Engineer: The target is a nucleotidyltransferase from Actinomycetes.

Target sequence: RAGLWALPLAAVLHCTYLTPATAADPARRHPTWAHQQLFRRPVTPVTRRELHAFGRVLHGRAPARLLPPVTDRELGDFVVRDQREYWRPAVDKAALWTRDVWVDLGLITFARATVTARAGRLISKREALDLLPGLGAPAEVVDDVRSRRYDPHPAPPTEEWTARRARLTRDYLGPAIDALTASYD

Starting minibinder: MKDDGIIIFLVSEDDELFEGEWVFIFFKENGDELLKSIKISNPNDEEFDKEIAKEVLKKFPNVDIILVHI

Structure prediction before any mutation:
Amino acid sequence: RAGLWALPLAAVLHCTYLTPATAADPARRHPTWAHQQLFRRPVTPVTRRELHAFGRVLHGRAPARLLPPVTDRELGDFVVRDQREYWRPAVDKAALWTRDVWVDLGLITFARATVTARAGRLISKREALDLLPGLGAPAEVVDDVRSRRYDPHPAPPTEEWTARRARLTRDYLGPAIDALTASYD
Amino acid sequence: MKDDGIIIFLVSEDDELFEGEWVFIFFKENGDELLKSIKISNPNDEEFDKEIAKEVLKKFPNVDIILVHI
Repeated sequence: RAGLWALPLAAVLHCTYLTPATAADPARRHPTWAHQQLFRRPVTPVTRRELHAFGRVLHGRAPARLLPPVTDRELGDFVVRDQREYWRPAVDKAALWTRDVWVDLGLITFARATVTARAGRLISKREALDLLPGLGAPAEVVDDVRSRRYDPHPAPPTEEWTARRARLTRDYLGPAIDALTASYD
Repeated sequence: MKDDGIIIFLVSEDDELFEGEWVFIFFKENGDELLKSIKISNPNDEEFDKEIAKEVLKKFPNVDIILVHI
């Protein structure tokens, strides 16, 4: 098994192999290396849009020749379903939200999903953080996430802050996700 | 003609490349493939792209390679 060795680069770099025969089928699962594991998964509508819009051709044919395009409707359907089926239930699992990664990804993904559902476009994680206060997210928590991602030497959190941040984040995200999914056709 | 397939790399903007750490990828047309690490010496994005393509093409000279920073 070639993937026996756990490498930090392998943890941060995702690699998926497709064939011309399978590339057009959005439900087809493809060999994928990610998170130090080899498994099969489909290429999501978000990833297809990322490839079409921002993909760099290192060799060979461009994404337009290789992968079906993504409509704004397909993209919106996908991100809203992800919010409804993955993130909304996750809000109900209180213990998750004491972890930085859940707070960060929960807020960022919600902002990204909101823009995609409403405008059919993808935004960066930094852009998502900039939009979150205008979307009603608690400013204290957004400032915490921004600091930990982009400032040098962030202070370690207290247990009190970790618990308060989790509560503030969950109290925001539950109703916010419900509103997004209710307003989406 | 293009029987080496299509390789897609996703690089997270939150991730850092370790010096000396590599992803080395082998693919077959039927999708039964083993992933290996490859050594990448480049600590910045421009050289990273060139190093990946160089190493992949040694094994798969007729592959389509697309990379996106996410």

Analyst: Every structure and binding effect here is inferred by computation, not observed.

Engineer: Can I order the binder with E to Q at position 29 and V to L at position 63 without losing binding?

Analyst: No, predicted binding drops, so the starting design remains the current lead. Both sit in loops. Position 29 only grazes target Y17 and T19 either way. L63 keeps the backbone hydrogen bond to target H59 and adds contact with Y17, but the pose shifts, perhaps to accommodate the larger side chain.

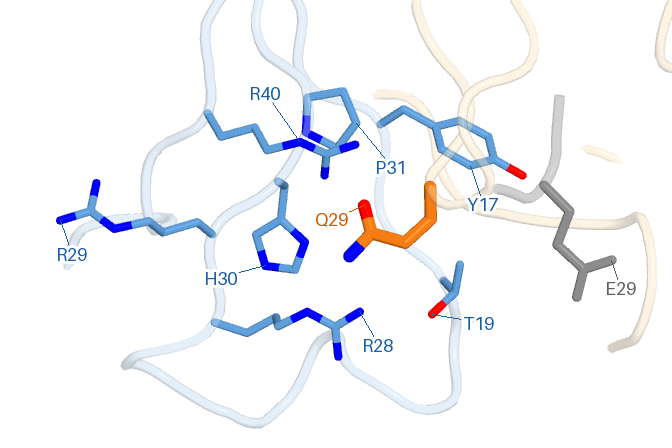
E to Q at position 29 near target Y17 and T19, with the old binder overlaid on the new pose, old side chain gray, new orange and target residues blue. These views use one predicted model apiece and draw its polar contacts as dashes; some don't hold up in repeat predictions, and the text doesn't count them.

Engineer: Is S to D at position 12 with A to R at position 53 better or worse?

Analyst: Better in the predictions, and this mutant becomes the current lead. In strand 1, D12 forms a salt bridge with target K125, which serine hardly reached. On the helix, R53 keeps alanine's contact with target L58 and is long enough to hydrogen-bond to that residue's backbone and to H59. Either mutation could explain the gain.

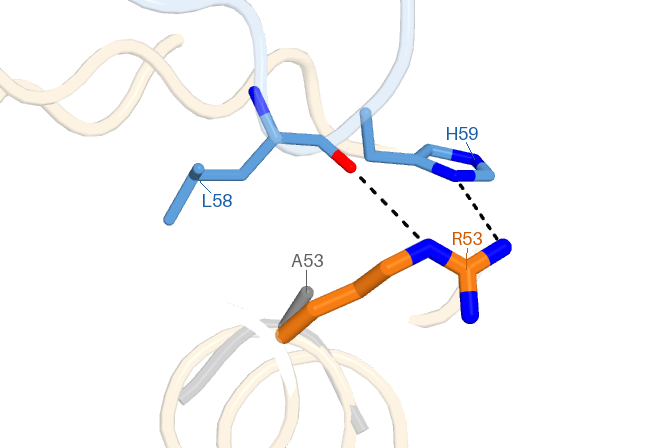
A to R at position 53, beside target L58 and H59.

Engineer: What do you expect from D to E at position 3, F to L at position 26 and I to T at position 70?

Analyst: Likely improved binding, so all three carry forward. At the end of strand 4, threonine hydrogen-bonds to target E50, plausibly suiting that carboxylate better than isoleucine does. Position 3 stays off the target, and position 26 gives up target C15. Binder E21 also gains backbone pairing with target A11, so the credit is uncertain.

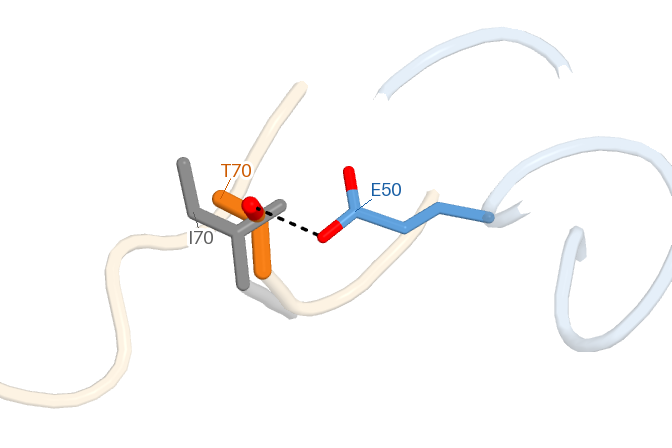
I to T at position 70, beside target E50.

Engineer: Can I safely order V to A at position 63 with I to L at position 66?

Analyst: Yes, predicted binding improves, making this the current lead. A63 restores the backbone hydrogen bond to target H59, which had faded. In strand 4, leucine keeps target L51 and P63 and trades G55 for V57 and the target's own L66. Its shape may fit this hydrophobic patch better, though neither mutation appears alone.

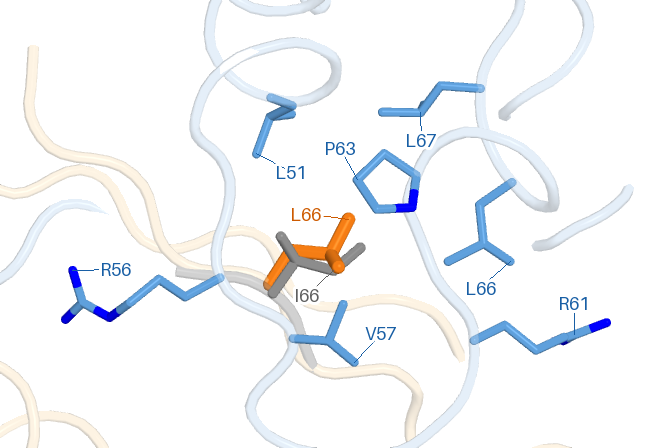
I to L at position 66, among target L51, V57, P63 and L66.

Engineer: How does L to E at position 10 with V to I at position 11 compare?

Analyst: Worse, as modelled, so the current lead stays. E10 keeps strand 1 paired with target H14 and gains a salt bridge to R41, but loses leucine's packing against H14 and T47. I11 adds contact with target L13. The new charge pair may not repay the lost packing.

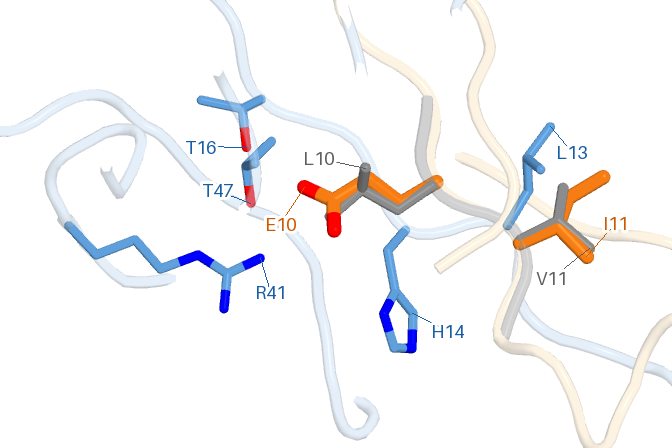
L to E at position 10 and V to I at position 11, near target L13, H14, R41 and T47.

Engineer: Give me the outlook for E to G at position 13, F to S at position 24 and L to V at position 67.

Analyst: Binding is likely far weaker. Glycine gives up the loop's hydrogen bonds to the backbone of target K125 and R126, and serine loses strand 2's hydrophobic contact with target L13. V67 keeps its backbone pairing with target R56, so the other two look more suspect.

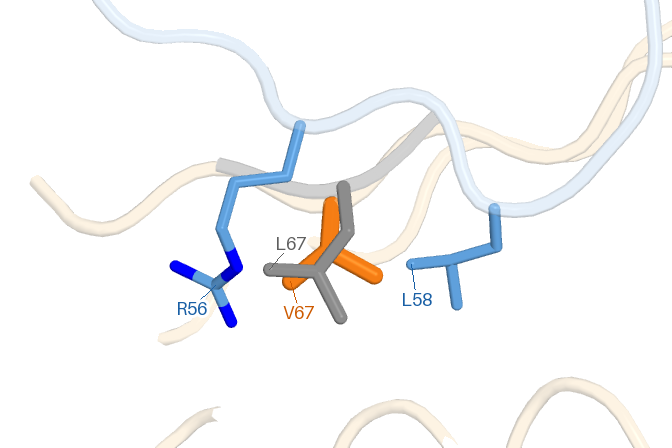
L to V at position 67, beside target R56 and L58.

Engineer: Would I keep binding with F to S at position 24 and D to I at position 45?

Analyst: No, predicted binding falls sharply. S24 touches target W33 instead of L13, while isoleucine on the helix forfeits the salt bridge to target R56. Both an aromatic contact and a charge pair disappear, and either could matter.

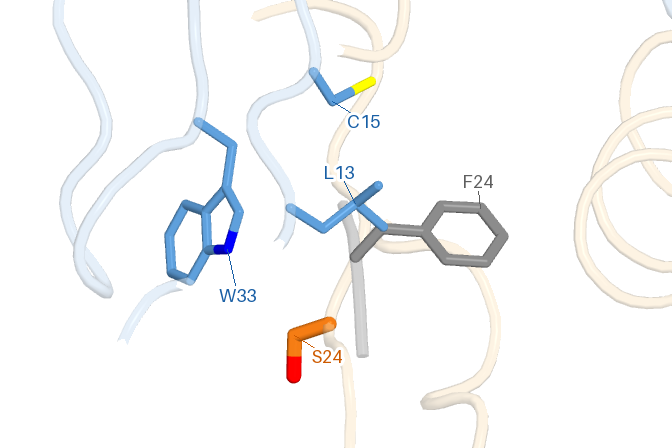
F to S at position 24, near target L13, C15 and W33.

Engineer: Is G to P at position 5 with F to S at position 24 better or worse?

Analyst: Far worse by prediction. P5, in a loop, gains contact with target Y17, but S24 again leaves L13, and binder E21 again loses its pairing with target A11. The recurrence suggests F24 supports strand 2, although the serine always comes with other mutations.

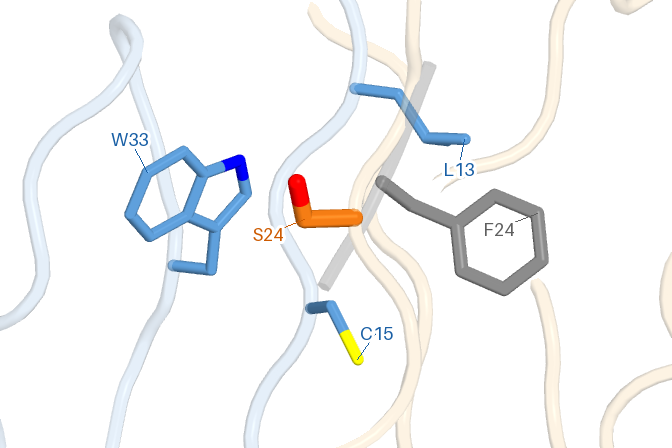
F to S at position 24, with target L13, C15 and W33.

Engineer: What is expected for E to L at position 3, E to P at position 21 and F to H at position 27?

Analyst: Likely a large loss. Position 3 has little contact to lose. Proline lacks an amide hydrogen, which may explain why strand 2 stops pairing with target A11. F27 nestles among target Y17, P31, T32, W33 and L38, whereas the more polar histidine makes no lasting contact.

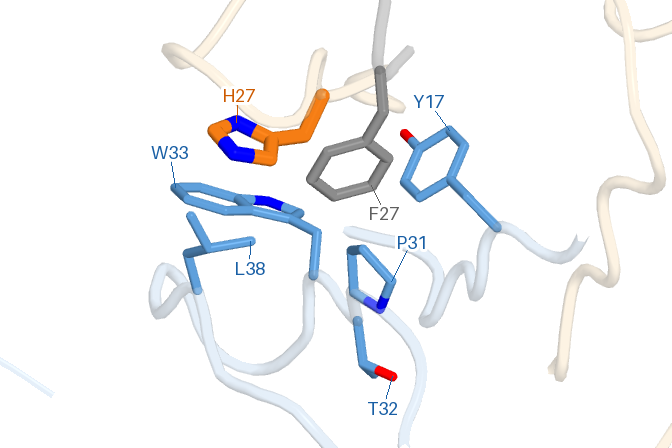
F to H at position 27, near target Y17, P31, T32, W33 and L38.

Engineer: Can I order G to I at position 5 with E to Q at position 13 without worry?

Analyst: No, binding is expected to drop. I5 gains target Y17. Q13 keeps the hydrogen bond to target K125's backbone but loses the one to R126, and neighbouring binder D14 loses its salt bridge to K125. This basic patch may prefer a fully acidic loop.

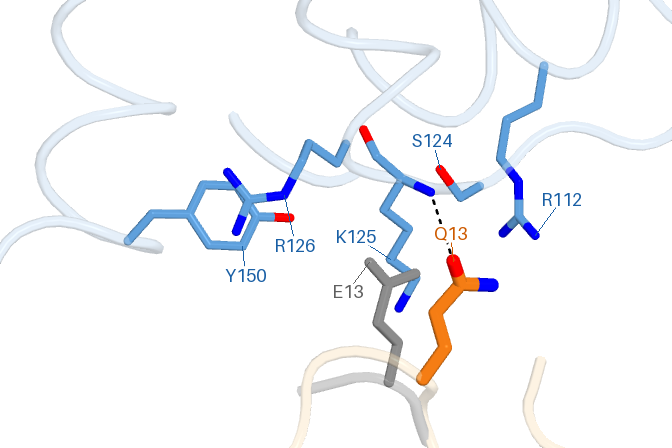
E to Q at position 13, near target S124, K125 and R126.

Engineer: Where does F to M at position 24 with T to S at position 70 land?

Analyst: Far below the current lead in predicted binding. Methionine, though hydrophobic, scarcely reaches target L13, and serine loses the hydrogen bond to target E50 despite keeping a hydroxyl. The flat ring and threonine's branch may each help hold a contact in place.

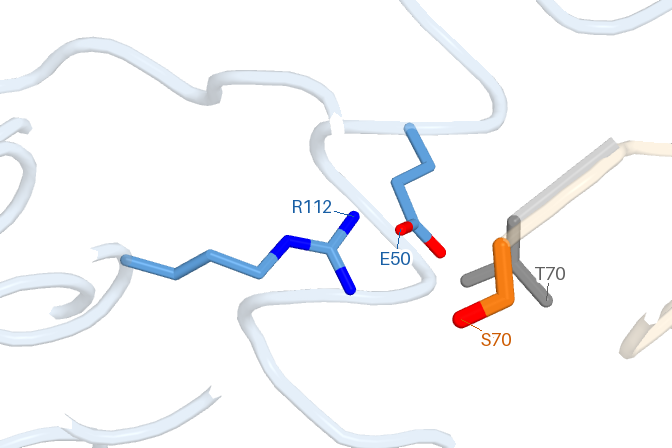
T to S at position 70, near target E50 and R112.

Engineer: What is the forecast for L to M at position 10 with I to P at position 65?

Analyst: Likely far weaker binding, with no reliable pose to read contacts from. In the current lead, L10 pairs with target H14, and I65 both pairs with and rests against target L58 and H59. Proline probably disrupts that strand 4 pairing, though methionine may contribute.

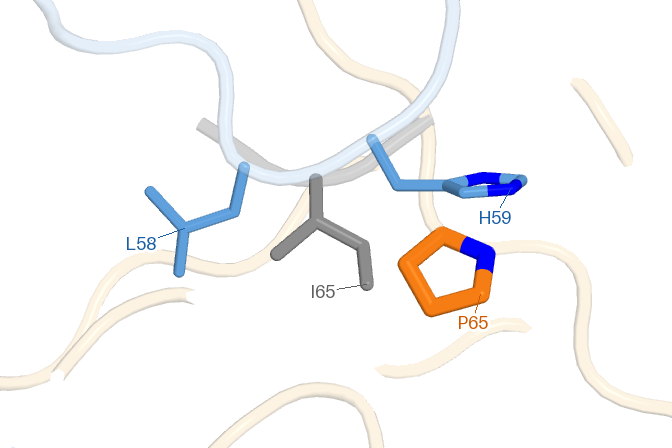
I to P at position 65, overlaid on the earlier design's pose beside target L58 and H59.

Engineer: Is V to A at position 23 with D to P at position 49 safe to order?

Analyst: No, modelled binding drops steeply. A23 loses strand 2's backbone hydrogen bonds to target A11, L13 and W33, perhaps because alanine favors strands less than valine. P49 still touches target R56 and L58, but loses the salt bridge to R56 and may distort the helix.

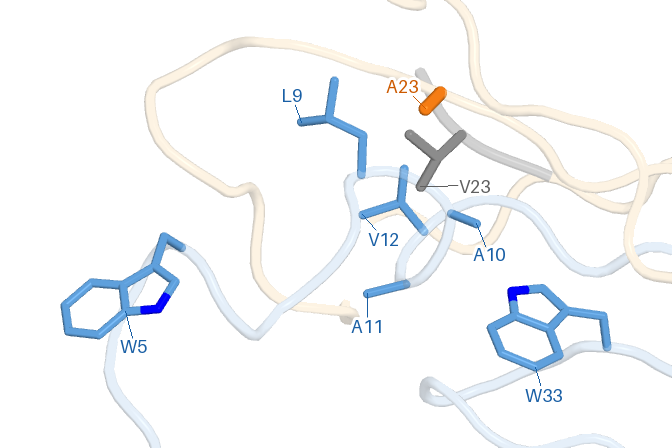
V to A at position 23, near target A11, V12 and W33.

Engineer: Better or worse with F to L at position 9, G to E at position 20 and D to A at position 49?

Analyst: Much worse in the predictions, and the pose shifts. L9 retains target L13 and C15, and position 20 stays off the target. A49 loses the salt bridge to target R56. Binder E46 picks one up, as in the P49 mutant, apparently without compensating.

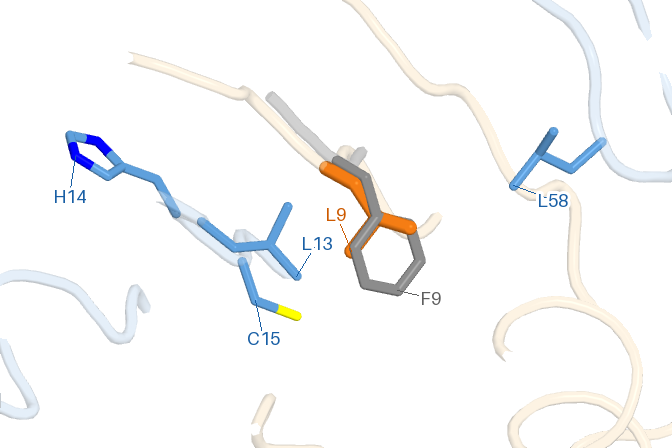
F to L at position 9, near target L13 and C15.

Engineer: What should I expect from L to F at position 35 with L to P at position 67?

Analyst: Likely severely impaired binding. Position 35, in strand 3, has no stable target contact either way. P67 touches target R56 and L58 but loses the backbone pairing with R56, which again points to proline disrupting strand 4.

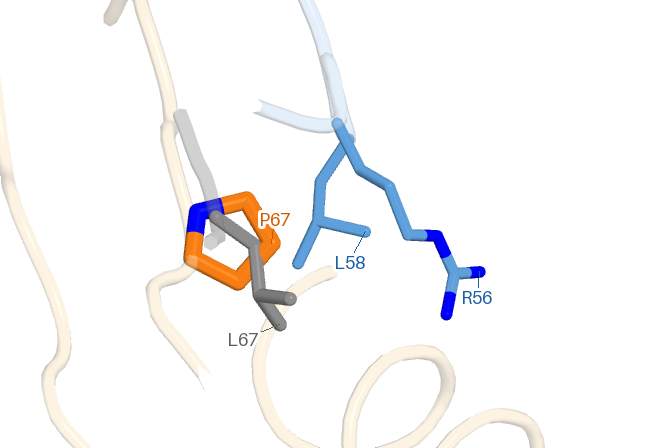
L to P at position 67, beside target R56 and L58.

Engineer: Can I order I to V at position 8, R to Y at position 53 and A to V at position 63 and keep binding?

Analyst: No, a large drop is predicted. V8 keeps target T16, L18 and L51, and V63 keeps its bond to H59. Y53 leans on target H59 but loses arginine's hydrogen bond to the L58 backbone. These local changes do not fully explain so large a loss.

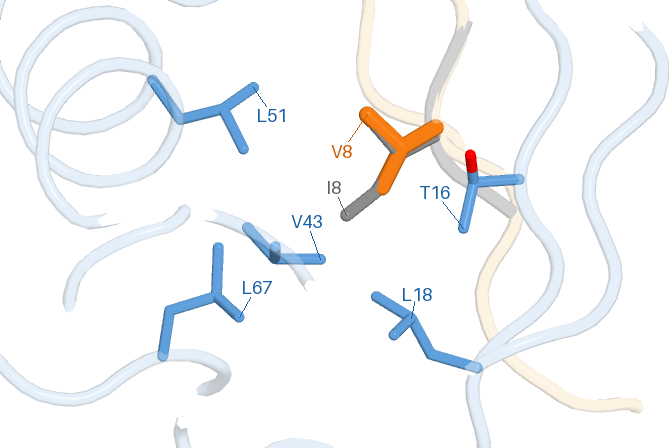
I to V at position 8, near target T16, L18 and L51.

Engineer: Which design is best overall?

Analyst: The current lead, with E3, D12, L26, R53, A63, L66 and T70. Its predicted binding is far better than the start's, and its modelled interface is confident.

Final sequence: MKEDGIIIFLVDEDDELFEGEWVFILFKENGDELLKSIKISNPNDEEFDKEIRKEVLKKFPNADILLVHT

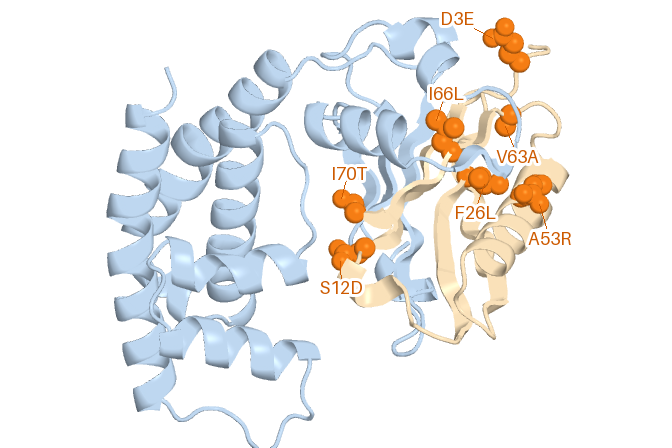
The final complex, target pale blue and binder pale orange, with side chains that differ from the start as orange spheres.

Engineer: What does this target want from a binder?

Analyst: The predictions favor backbone pairing along its strands: binder 6, 8 and 10 with target L18, T16 and H14; binder 21 and 23 with target A11 and L13; and binder 65 and 67 with target R56 to H59. Around these they favor aliphatic side chains at binder 8, 10, 23 and 66, and phenylalanine at 9, 24 and 27.

They also favor acids at binder 12 to 14 facing target K125 and R149, and at 45 and 49 facing target R56, plus arginine at 53, alanine at 63 and threonine at 70. They disfavor proline in the paired strands, replacing those phenylalanines and neutralizing those acids. Because the mutations come in groups, each individual preference remains an inference.